Engineer: The target is gluconolactonase from the Klebsiella/Raoultella group, possibly just one domain: MRIDSDLTPRVIQCDIQGANGLAFSEDRRWMYTSDTPNAVIYRTPLDEQGEPGRREVFRRFQPGEGIPDGAAIDVEGCYWSAMFDGWRIARFSPTGEQLEEYRLPVRCPTMVCFGGADMRTLFITTTRENMAADEVAKYPLSGAIFTLPVAVAGMKKRAFIER

The starting design is an 84-residue minibinder: DIRVLFPFDKDTKSKEDLKKMLEAFKDLYEDEEFYELFEKLVDAFINGDFTDKTIAEIMQEFEDAGYDEGFVMMLINFLMSNFS

Predicted starting complex, target first:
């Protein structure tokens, strides 16, 4: 008797990859997620079948440092996070140390994604949602999409779907 | 150095102004293929043609050019959050 049916109806939803900080290491042994309201990034080990183990704190943030929103991983295994309310994109080592940051002229980046032909262009979205009109007047690029040329290429995501 | 790919203008959310802003900044795009694809997405948004079928067709074109689904959904959410 077959107990685990893979024939259950699929709810076809387009999940936004990279939203909530979802990213996978290249070797597929780590899954990263961001708990934006609680200002923490977790990572979870995955076994050879992709089954999750015990979730760990990867990085916790203090008030005033911004909160982690969208994210992406580069080919060196570093985790790039849009630090919402933090005026920056931060690049973290595989052990959670901030290696670099890229300051923005706006307070609230929301998402990052690598692109370009060589995957060395970082695309950055920002928001003006719920901003007061005087903040938008002072920082008129609030809500813009930015690009940043980067030295380390991002990972191509096709490998995460196929085994 | 960071560059503005697409400015979000202050008070105006006219769909015609969105197209003009995209054209005014095309010289900032180092990837002409990306610009053409993003312009197509903006056109579909402006014309009210963000149907599931049209989004899927445009997303396939981005994917054929090497951009993944997550990236395209980020662009769609940007347009819908800031201009709808």
């Amino acid at each position: 008797m077959r107990i685990d049916s893979d024939l259950t109806p699929r709810v076809i939803q387009c999940d936004i990859q990279g939203a909530n900080g979802l990213a996978f290491s290249e070797d597929r042994r780590w899954m990263y997620t961001s708990d934006t309201p609680n200002a923490v990034i977790y990572r979870t080990p995955l076994d050879e079948q992709g089954e999750p183990g015990r979730r760990e704190v990867f990085r916790r943030f203090q008030p005033g440092e911004g909160i982690p929103d969208g994210a992406a991983i580069d080919v060196e295994g570093c985790y790039w996070s849009a630090m919402f309310d933090g005026w920056r994109i931060a690049r973290f080592s595989p052990t959670g140390e901030q290696l670099e940051e890229y300051r923005l002229p706006v307070r609230c980046p929301t998402m990052v994604c690598f692109g370009g032909a060589d995957m060395r262009t970082l695309f950055i979205t920002t928001t003006r949602e719920n901003m007061a009109a005087d903040e938008v007047a002072k920082y008129p690029l609030s809500g813009a999409i930015f690009t940043l040329p980067v030295a380390v290429a991002g990972m191509k995501k096709r490998a995460f779907i196929e085994r | 150095d960071i560059r503005v790919l697409f400015p979000f203008d202050k008070d105006t959310k006219s769909k015609e102004d969105l197209k003009k802003m995209l054209e005014a900044f095309k010289d900032l795009y180092e990837d002409e293929e990306f610009y053409e694809l993003f312009e197509k997405l903006v056109d579909a948004f402006i014309n009210g043609d963000f149907t599931d079928k049209t989004i899927a067709e445009i997303m396939q074109e981005f994917e054929d050019a090497g951009y993944d689904e997550g990236f395209v959904m980020m662009l769609i959410n940007f347009l819908m959050s800031n201009f709808s």

What does the site look like?

Analyst: Every structure and binding outcome here is a computer prediction, not a measurement. The binder's strand, Arg3 to Phe6, pairs with a target strand through backbone hydrogen bonds to Ile145 and Thr147. Binder Phe34, Phe71 and Met74, all helical, cover a largely hydrophobic patch around target Cys113 and Phe123. Binder loops reach target Arg128 and Lys157.

Engineer: The first candidate has Phe6→Tyr, Asp9→Ser and Phe34→Trp. The backbones of Phe6 and Asp9 bond to target Ile145 and Arg128, and Phe34 rests on target Phe123. Does binding go down?

Analyst: Yes, predicted binding falls sharply, with no reliable placement. Tryptophan may crowd Phe123, but the substitutions cannot be separated.

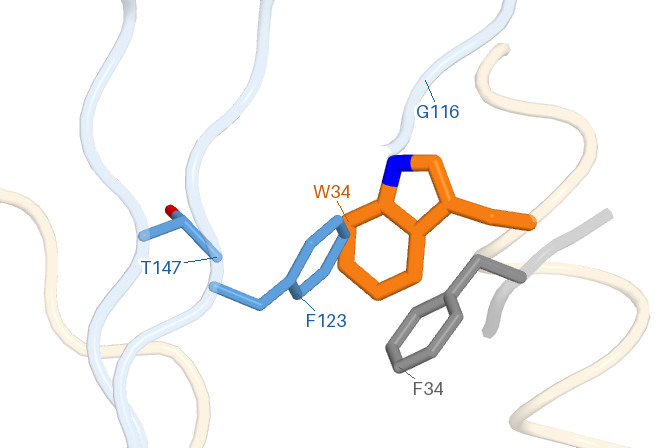
Phe34→Trp near target Gly116, Phe123 and Thr147, with the old side chain gray, the new orange and target residues blue. In every panel, a dashed line is a polar contact in that particular model; the text goes by what most predictions agree on, which may be fewer bonds.

Engineer: Next, Asp9→Ser comes with Phe34→Val and Leu5→His. Leu5 lies against target Phe123, Ile145, Phe146 and Thr147. Would this bind less well than the parent, our best design so far?

Analyst: Yes, far less well, according to the prediction, and no dependable complex emerges. Polar histidine and smaller valine plausibly leave the hydrophobic patch poorly covered.

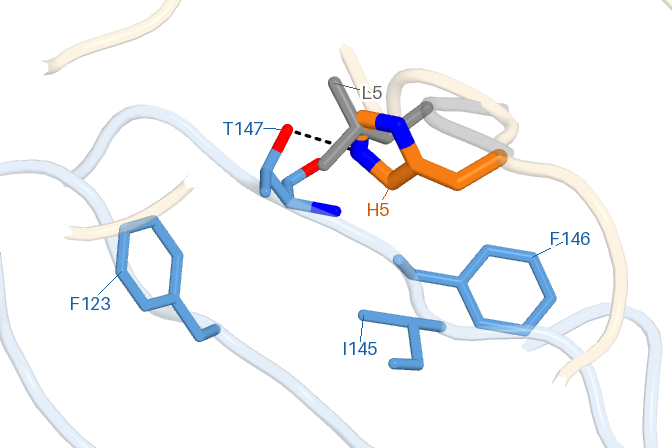
Leu5→His beside target Phe123, Ile145, Phe146 and Thr147.

Engineer: Gly70, in the fourth helix, only grazes target Ile16. Can I order Gly70→Glu without worrying about losing binding?

Analyst: Yes, binding is predicted to improve, and this becomes the parent. The binder shifts, and Glu70 meets target Met111 and Cys113 and forms a salt bridge with Lys157. The added surface and charge pairing probably help, and glutamate also suits a helix better than glycine.

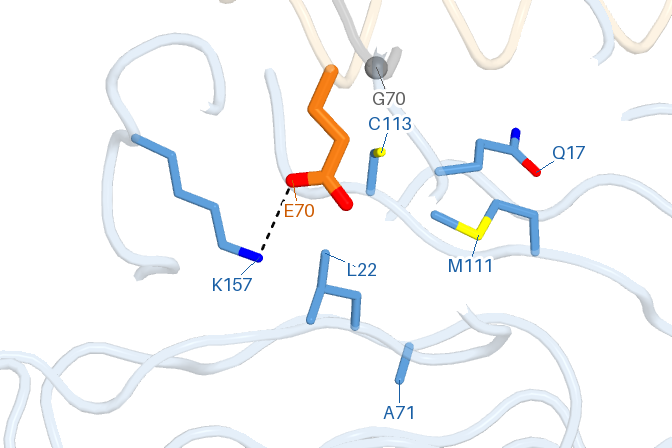
Gly70→Glu with target Met111, Cys113 and Lys157.

Engineer: Neighboring Phe71 sits on target Cys113 and Phe123. How is binding affected by Phe71→Tyr?

Analyst: Very negatively in the model, which finds no convincing pose. Only a hydroxyl is added, so it probably lacks room or a hydrogen-bond partner in this greasy spot.

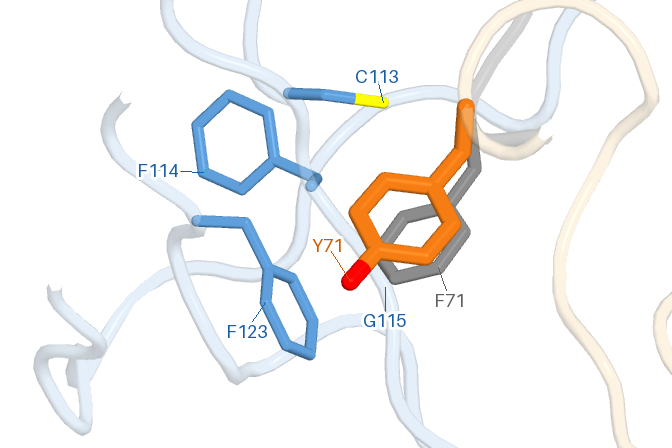
Phe71→Tyr beside target Cys113 and Phe123.

Engineer: Phe50 brushes target Leu7, Asp68 bonds to the backbone of target Lys157, and Met73 now contacts target Val11. Explain briefly how Phe50→Leu, Asp68→Asn and Met73→Tyr change binding.

Analyst: They erode predicted binding. In a shifted pose, Leu50 has no lasting contact, while Asn68 and Tyr73 merely skim target Cys113 and Ile3. Binder Glu70 leaves Cys113, and Phe78 leaves target Thr125. The fourth helix seems less well seated.

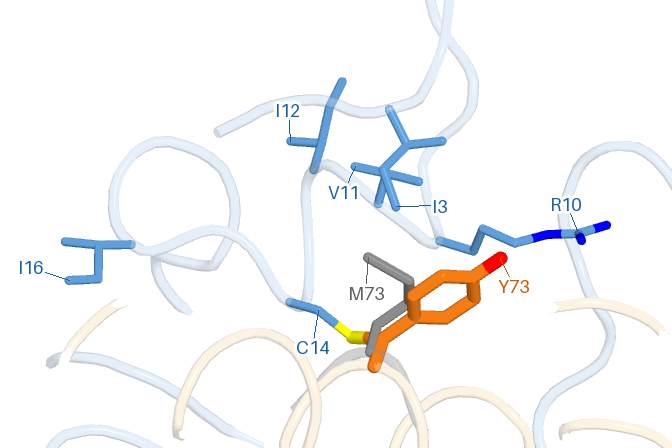
Met73→Tyr near target Ile3, Val11 and Ile16.

Engineer: Say whether Phe8→Tyr, Glu69→Pro and Phe71→Met hurt or help. Phe8 lies on target Arg128 and Gly143, Glu69 grazes target Ala159, and Phe71 covers the hydrophobic patch.

Analyst: They hurt predicted binding. Tyr8 and Met71 keep the same packing partners, but position 8 loses its backbone bond to Arg128. Glu70 leaves target Met111 and Cys113, although Asp68 gains Cys113 and Met74 gains Phe123. Proline may disturb the start of the helix.

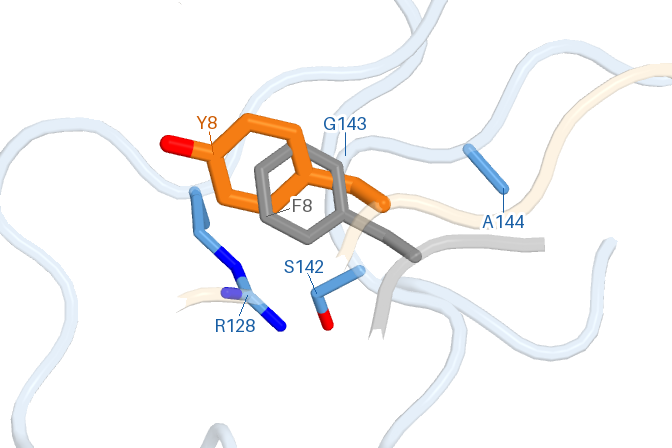
Phe8→Tyr beside target Arg128 and Gly143.

Engineer: Phe6 pairs with and leans on target Ile145, Asp52 skims target Ser5 and Leu7, and Phe71 is as before. After Phe6→Thr, Asp52→Asn and Phe71→Arg, does binding go down?

Analyst: Yes, steeply in the prediction, leaving no trustworthy pose. Burying arginine's charge by target Phe123 is a likely cause, though it is not isolated.

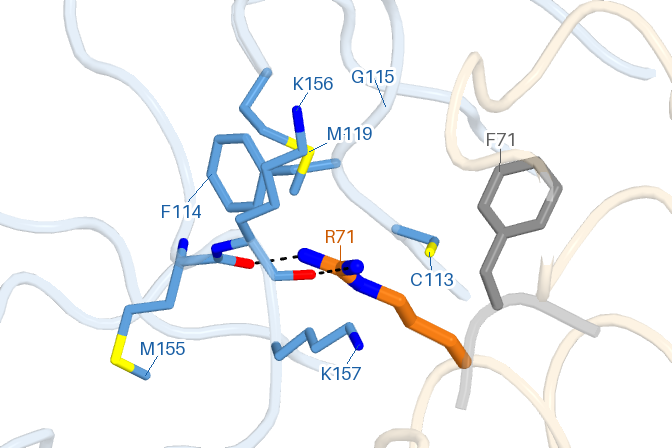
Phe71→Arg near target Cys113, Gly115 and Lys157.

Engineer: Val4 contacts target Leu141 and Phe146, Phe50 brushes target Leu7, and Ile76 meets target Val11. Would Val4→Arg, Phe50→Asn and Ile76→Val bind less well than the parent?

Analyst: Yes, weaker binding is expected. Arg4 keeps both partners and adds target Ala144, but positions 50 and 76 disengage. The binder moves, bringing its Phe25 and Leu28 onto target Phe123 and Tyr29 onto Gly116, while its Phe34 and Tyr67 lose contacts there. That exchange appears unfavorable.

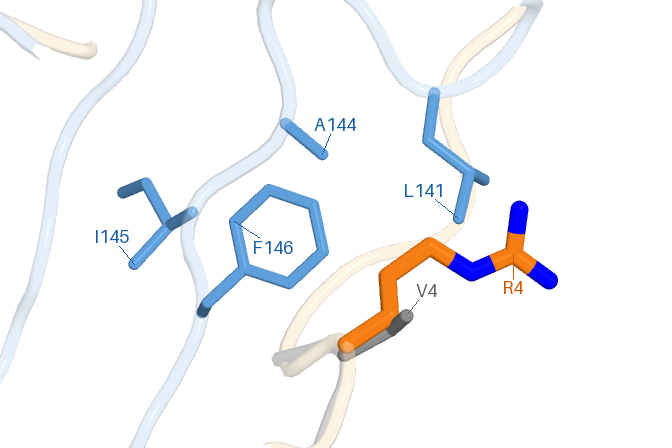
Val4→Arg with target Leu141, Ala144 and Phe146.

Engineer: Can I order Leu5→Arg, Phe50→Met and Glu70→Asp without losing binding? Leu5 covers target Phe123, Ile145 and Thr147, Phe50 grazes target Leu7, and Glu70 holds the salt bridge.

Analyst: No, binding is predicted to drop. Arg5 keeps the strand pairing and hydrogen-bonds to Thr147, but stops packing against Phe123 and Ile145. Met50 makes no stable contact. Asp70 only brushes target Cys113, presumably being too short to reach Lys157.

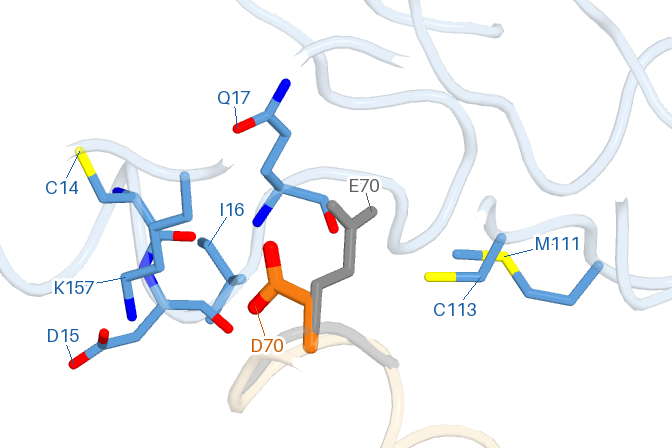
Glu70→Asp near target Met111, Cys113 and Lys157.

Engineer: Asp1 skims target Thr147 to Pro149, Ile2 rests on target Leu104 and Phe146, and Arg3 pairs with Thr147. How is binding affected by Asp1→Ile, Ile2→Phe and Arg3→Val?

Analyst: Very negatively, the model suggests, with no credible placement. Phenylalanine may be too bulky at position 2, but there are no contacts to confirm it.

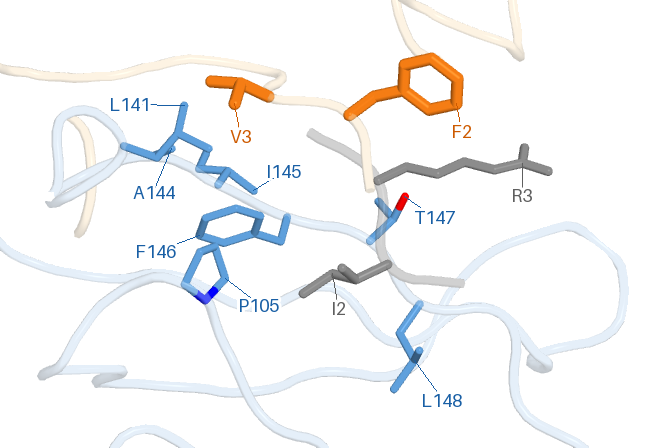
Ile2→Phe and Arg3→Val laid onto the parent's pose, near target Pro105, Phe146 and Thr147.

Engineer: Explain how Phe8→Tyr and Phe71→Met change binding when joined by Met59→Arg. The phenylalanines sit at target Arg128 and Phe123, while Met59, in the third helix, has no regular target partner.

Analyst: They boost predicted binding, and all three enter the parent. Tyr8 and Met71 retain their packing, and this time the backbone bond to Arg128 survives. Again Met74 gains Phe123, while Glu70 leaves target Met111 and Cys113. This points to Pro69 as the earlier liability, although Arg59, which stays off the target, could help indirectly.

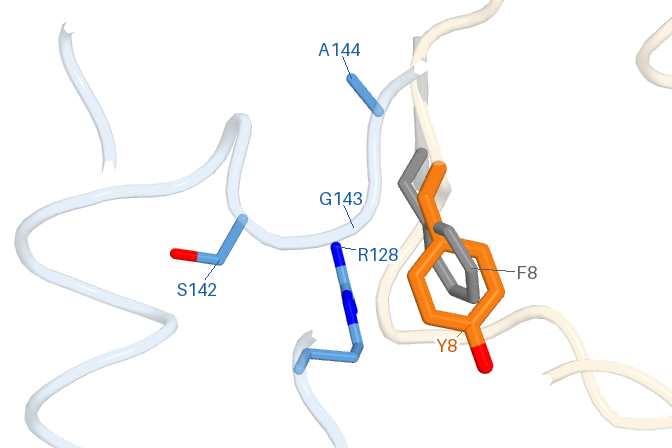
Phe8→Tyr with target Arg128, Ser142 and Gly143.

Engineer: Say whether Ile2→Leu, Lys26→Gly and Met73→Glu hurt or help. Ile2 touches target Leu104 and Phe146, and the other two now have no consistent contact.

Analyst: They hurt predicted binding badly. Leu2 adds target Pro105 and Leu148, and Gly26 and Glu73 stay unengaged, but the pose changes. Binder Phe25 and Leu28 replace Phe34 on target Phe123, Tyr67 leaves target Gly115, and Tyr8 loses its backbone bond. Glycine may destabilize the first helix.

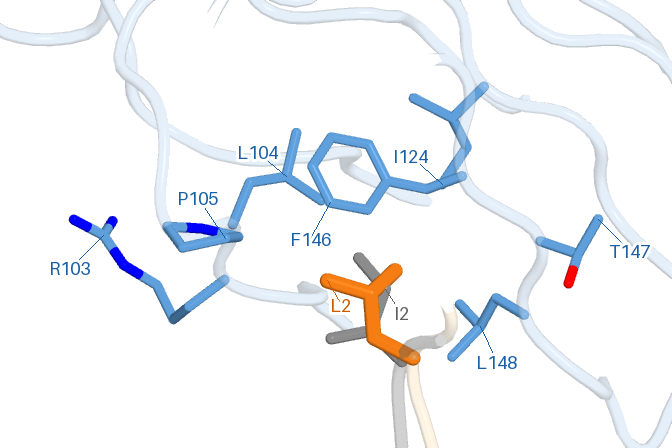
Ile2→Leu among target Leu104, Pro105, Phe146 and Leu148.

Engineer: Now Ile2→Leu comes with Asp1→Ser and Pro7→Ala. Asp1 and Ile2 sit as before, and Pro7 grazes target Leu141 and Ala144. Does binding go down?

Analyst: No, predicted binding goes up, making this the parent. Leu2 again adds target Pro105 and Leu148, while Ser1 and Ala7 remain marginal. Binder Phe38 gains target Ile145, though Tyr8 loses its bond to Arg128. Leucine's broader packing may contribute, but the previous candidate shows it is no guarantee.

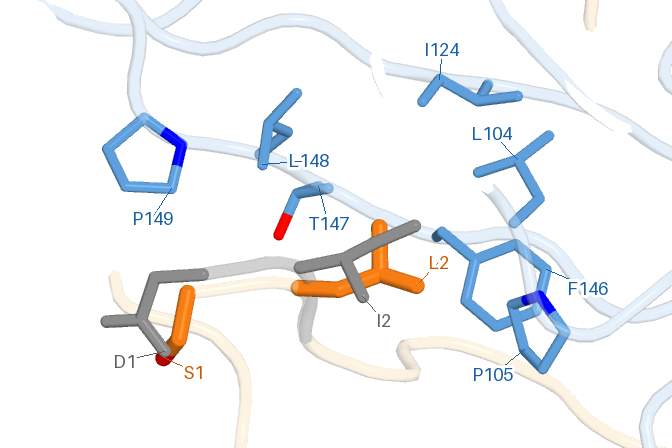
Ile2→Leu and Asp1→Ser near target Leu104, Phe146, Leu148 and Pro149.

Engineer: Arg3 and Asp68 bond to the target backbone at Thr147 and Lys157, and Met80 has no lasting contact. Would Arg3→Glu, Asp68→Asn and Met80→Arg bind less well than the parent?

Analyst: No, about as well in the model, so the parent stays. Glu3 keeps the backbone pairing, which probably explains why reversing the charge is tolerated. Asn68 adds a bond to target Met155's backbone and leans on Lys157, with no net gain. Arg80 stays free.

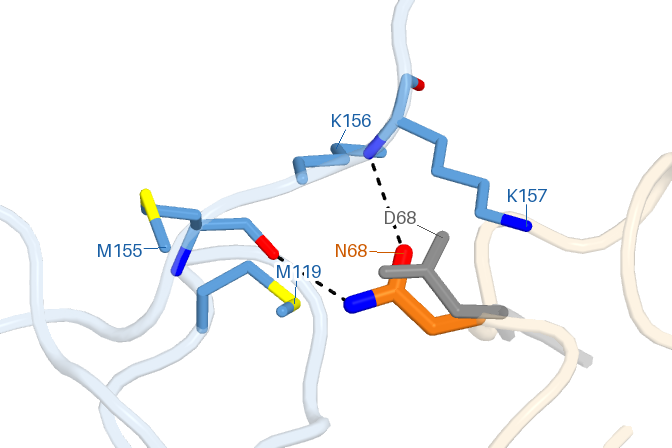
Asp68→Asn beside target Met155 and Lys157.

Engineer: Met74 spans target Met111, Val112, Cys113, Phe123 and Thr125, while Met73 and Met80 are unengaged. Can I order Met73→Glu, Met74→Phe and Met80→Arg without losing binding?

Analyst: No, binding is expected to drop. Phe74 adds target Ile124, Tyr8 regains its bond and Asp68 leans on target Lys157, while Phe38 leaves target Ile145. Glu73 and Arg80 find no partners. The contacts do not readily explain the decline.

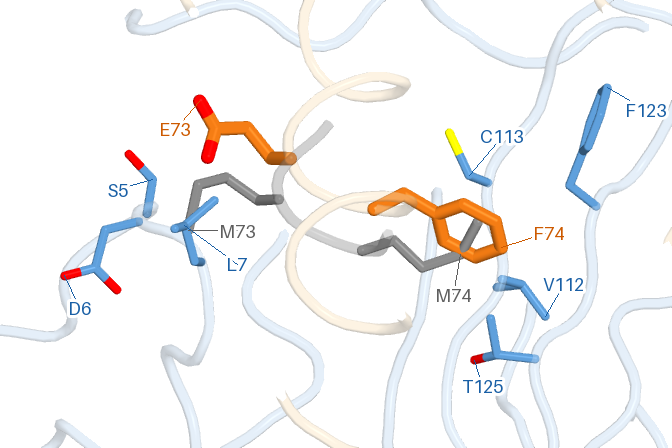
Met74→Phe and Met73→Glu near target Leu7, Cys113, Phe123 and Thr125.

Engineer: Tyr8 rests on target Arg128 and Gly143, Glu63 lacks a stable contact, and Met71 covers target Cys113 and Phe123. How is binding affected by Tyr8→Thr, Glu63→Val and Met71→Tyr?

Analyst: The predicted effect is strongly negative, with no reliable pose. Tyrosine at 71 is the main suspect, given its earlier result alone, though losing the ring at 8 may also matter.

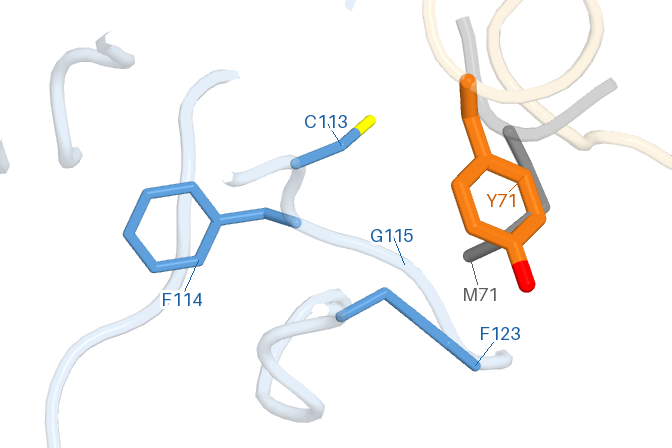
Met71→Tyr beside target Cys113 and Phe123.

Engineer: Arg3 and Phe6 pair with target Thr147 and Ile145, and loop residue Tyr67 lies on target Gly115 and Phe123. Explain how Arg3→His, Phe6→Val and Tyr67→His change binding.

Analyst: They severely erode predicted binding. All three keep their contacts, and His67 adds a bond to target Gly116's backbone. The binder shifts, gaining backbone bonds to target Arg128 as Phe38 leaves Ile145. These changes hardly explain so large a fall.

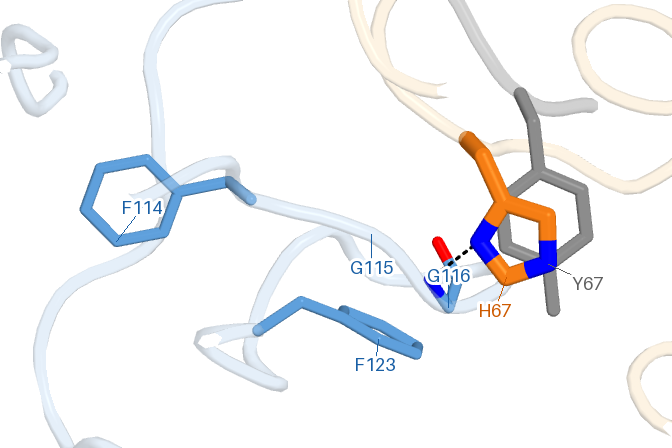
Tyr67→His near target Gly115, Gly116 and Phe123.

Engineer: Which design comes out best overall?

Analyst: The one carrying Asp1→Ser, Ile2→Leu, Pro7→Ala, Phe8→Tyr, Met59→Arg, Gly70→Glu and Phe71→Met. It is predicted to bind far better than the start, with a confidently modelled interface: SLRVLFAYDKDTKSKEDLKKMLEAFKDLYEDEEFYELFEKLVDAFINGDFTDKTIAEIRQEFEDAGYDEEMVMMLINFLMSNFS

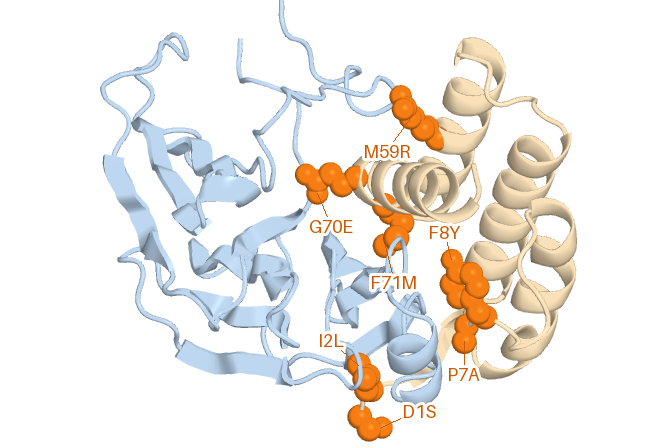
The final complex, with the target pale blue, the binder pale orange and side chains that differ from the start as orange spheres.

Engineer: So what does this target want from a binder?

Analyst: The predictions favor a strand paired with target Ile145 and Thr147, supported by aliphatic side chains: Leu2 by target Leu104, Val4 on Phe146, and Leu5 on Phe123. The best design also keeps aromatic rings at 6 and 8.

The patch around target Cys113 and Phe123 favors hydrophobic cover from binder Phe34, Tyr67, Met74 and methionine or phenylalanine at 71. At its edge, target Lys157 favors a nearby glutamate. Glu70 helps on its own, although in the final design it lies against that lysine while Glu69 supplies the salt bridge.

The clearest thing to avoid is tyrosine at 71. Less certainly, because they come in groups, the predictions disfavor arginine at 71, polar residues at 5, replacing Phe6, Phe34 or Phe50, shortening Glu70, and putting glycine at 26 or proline at 69.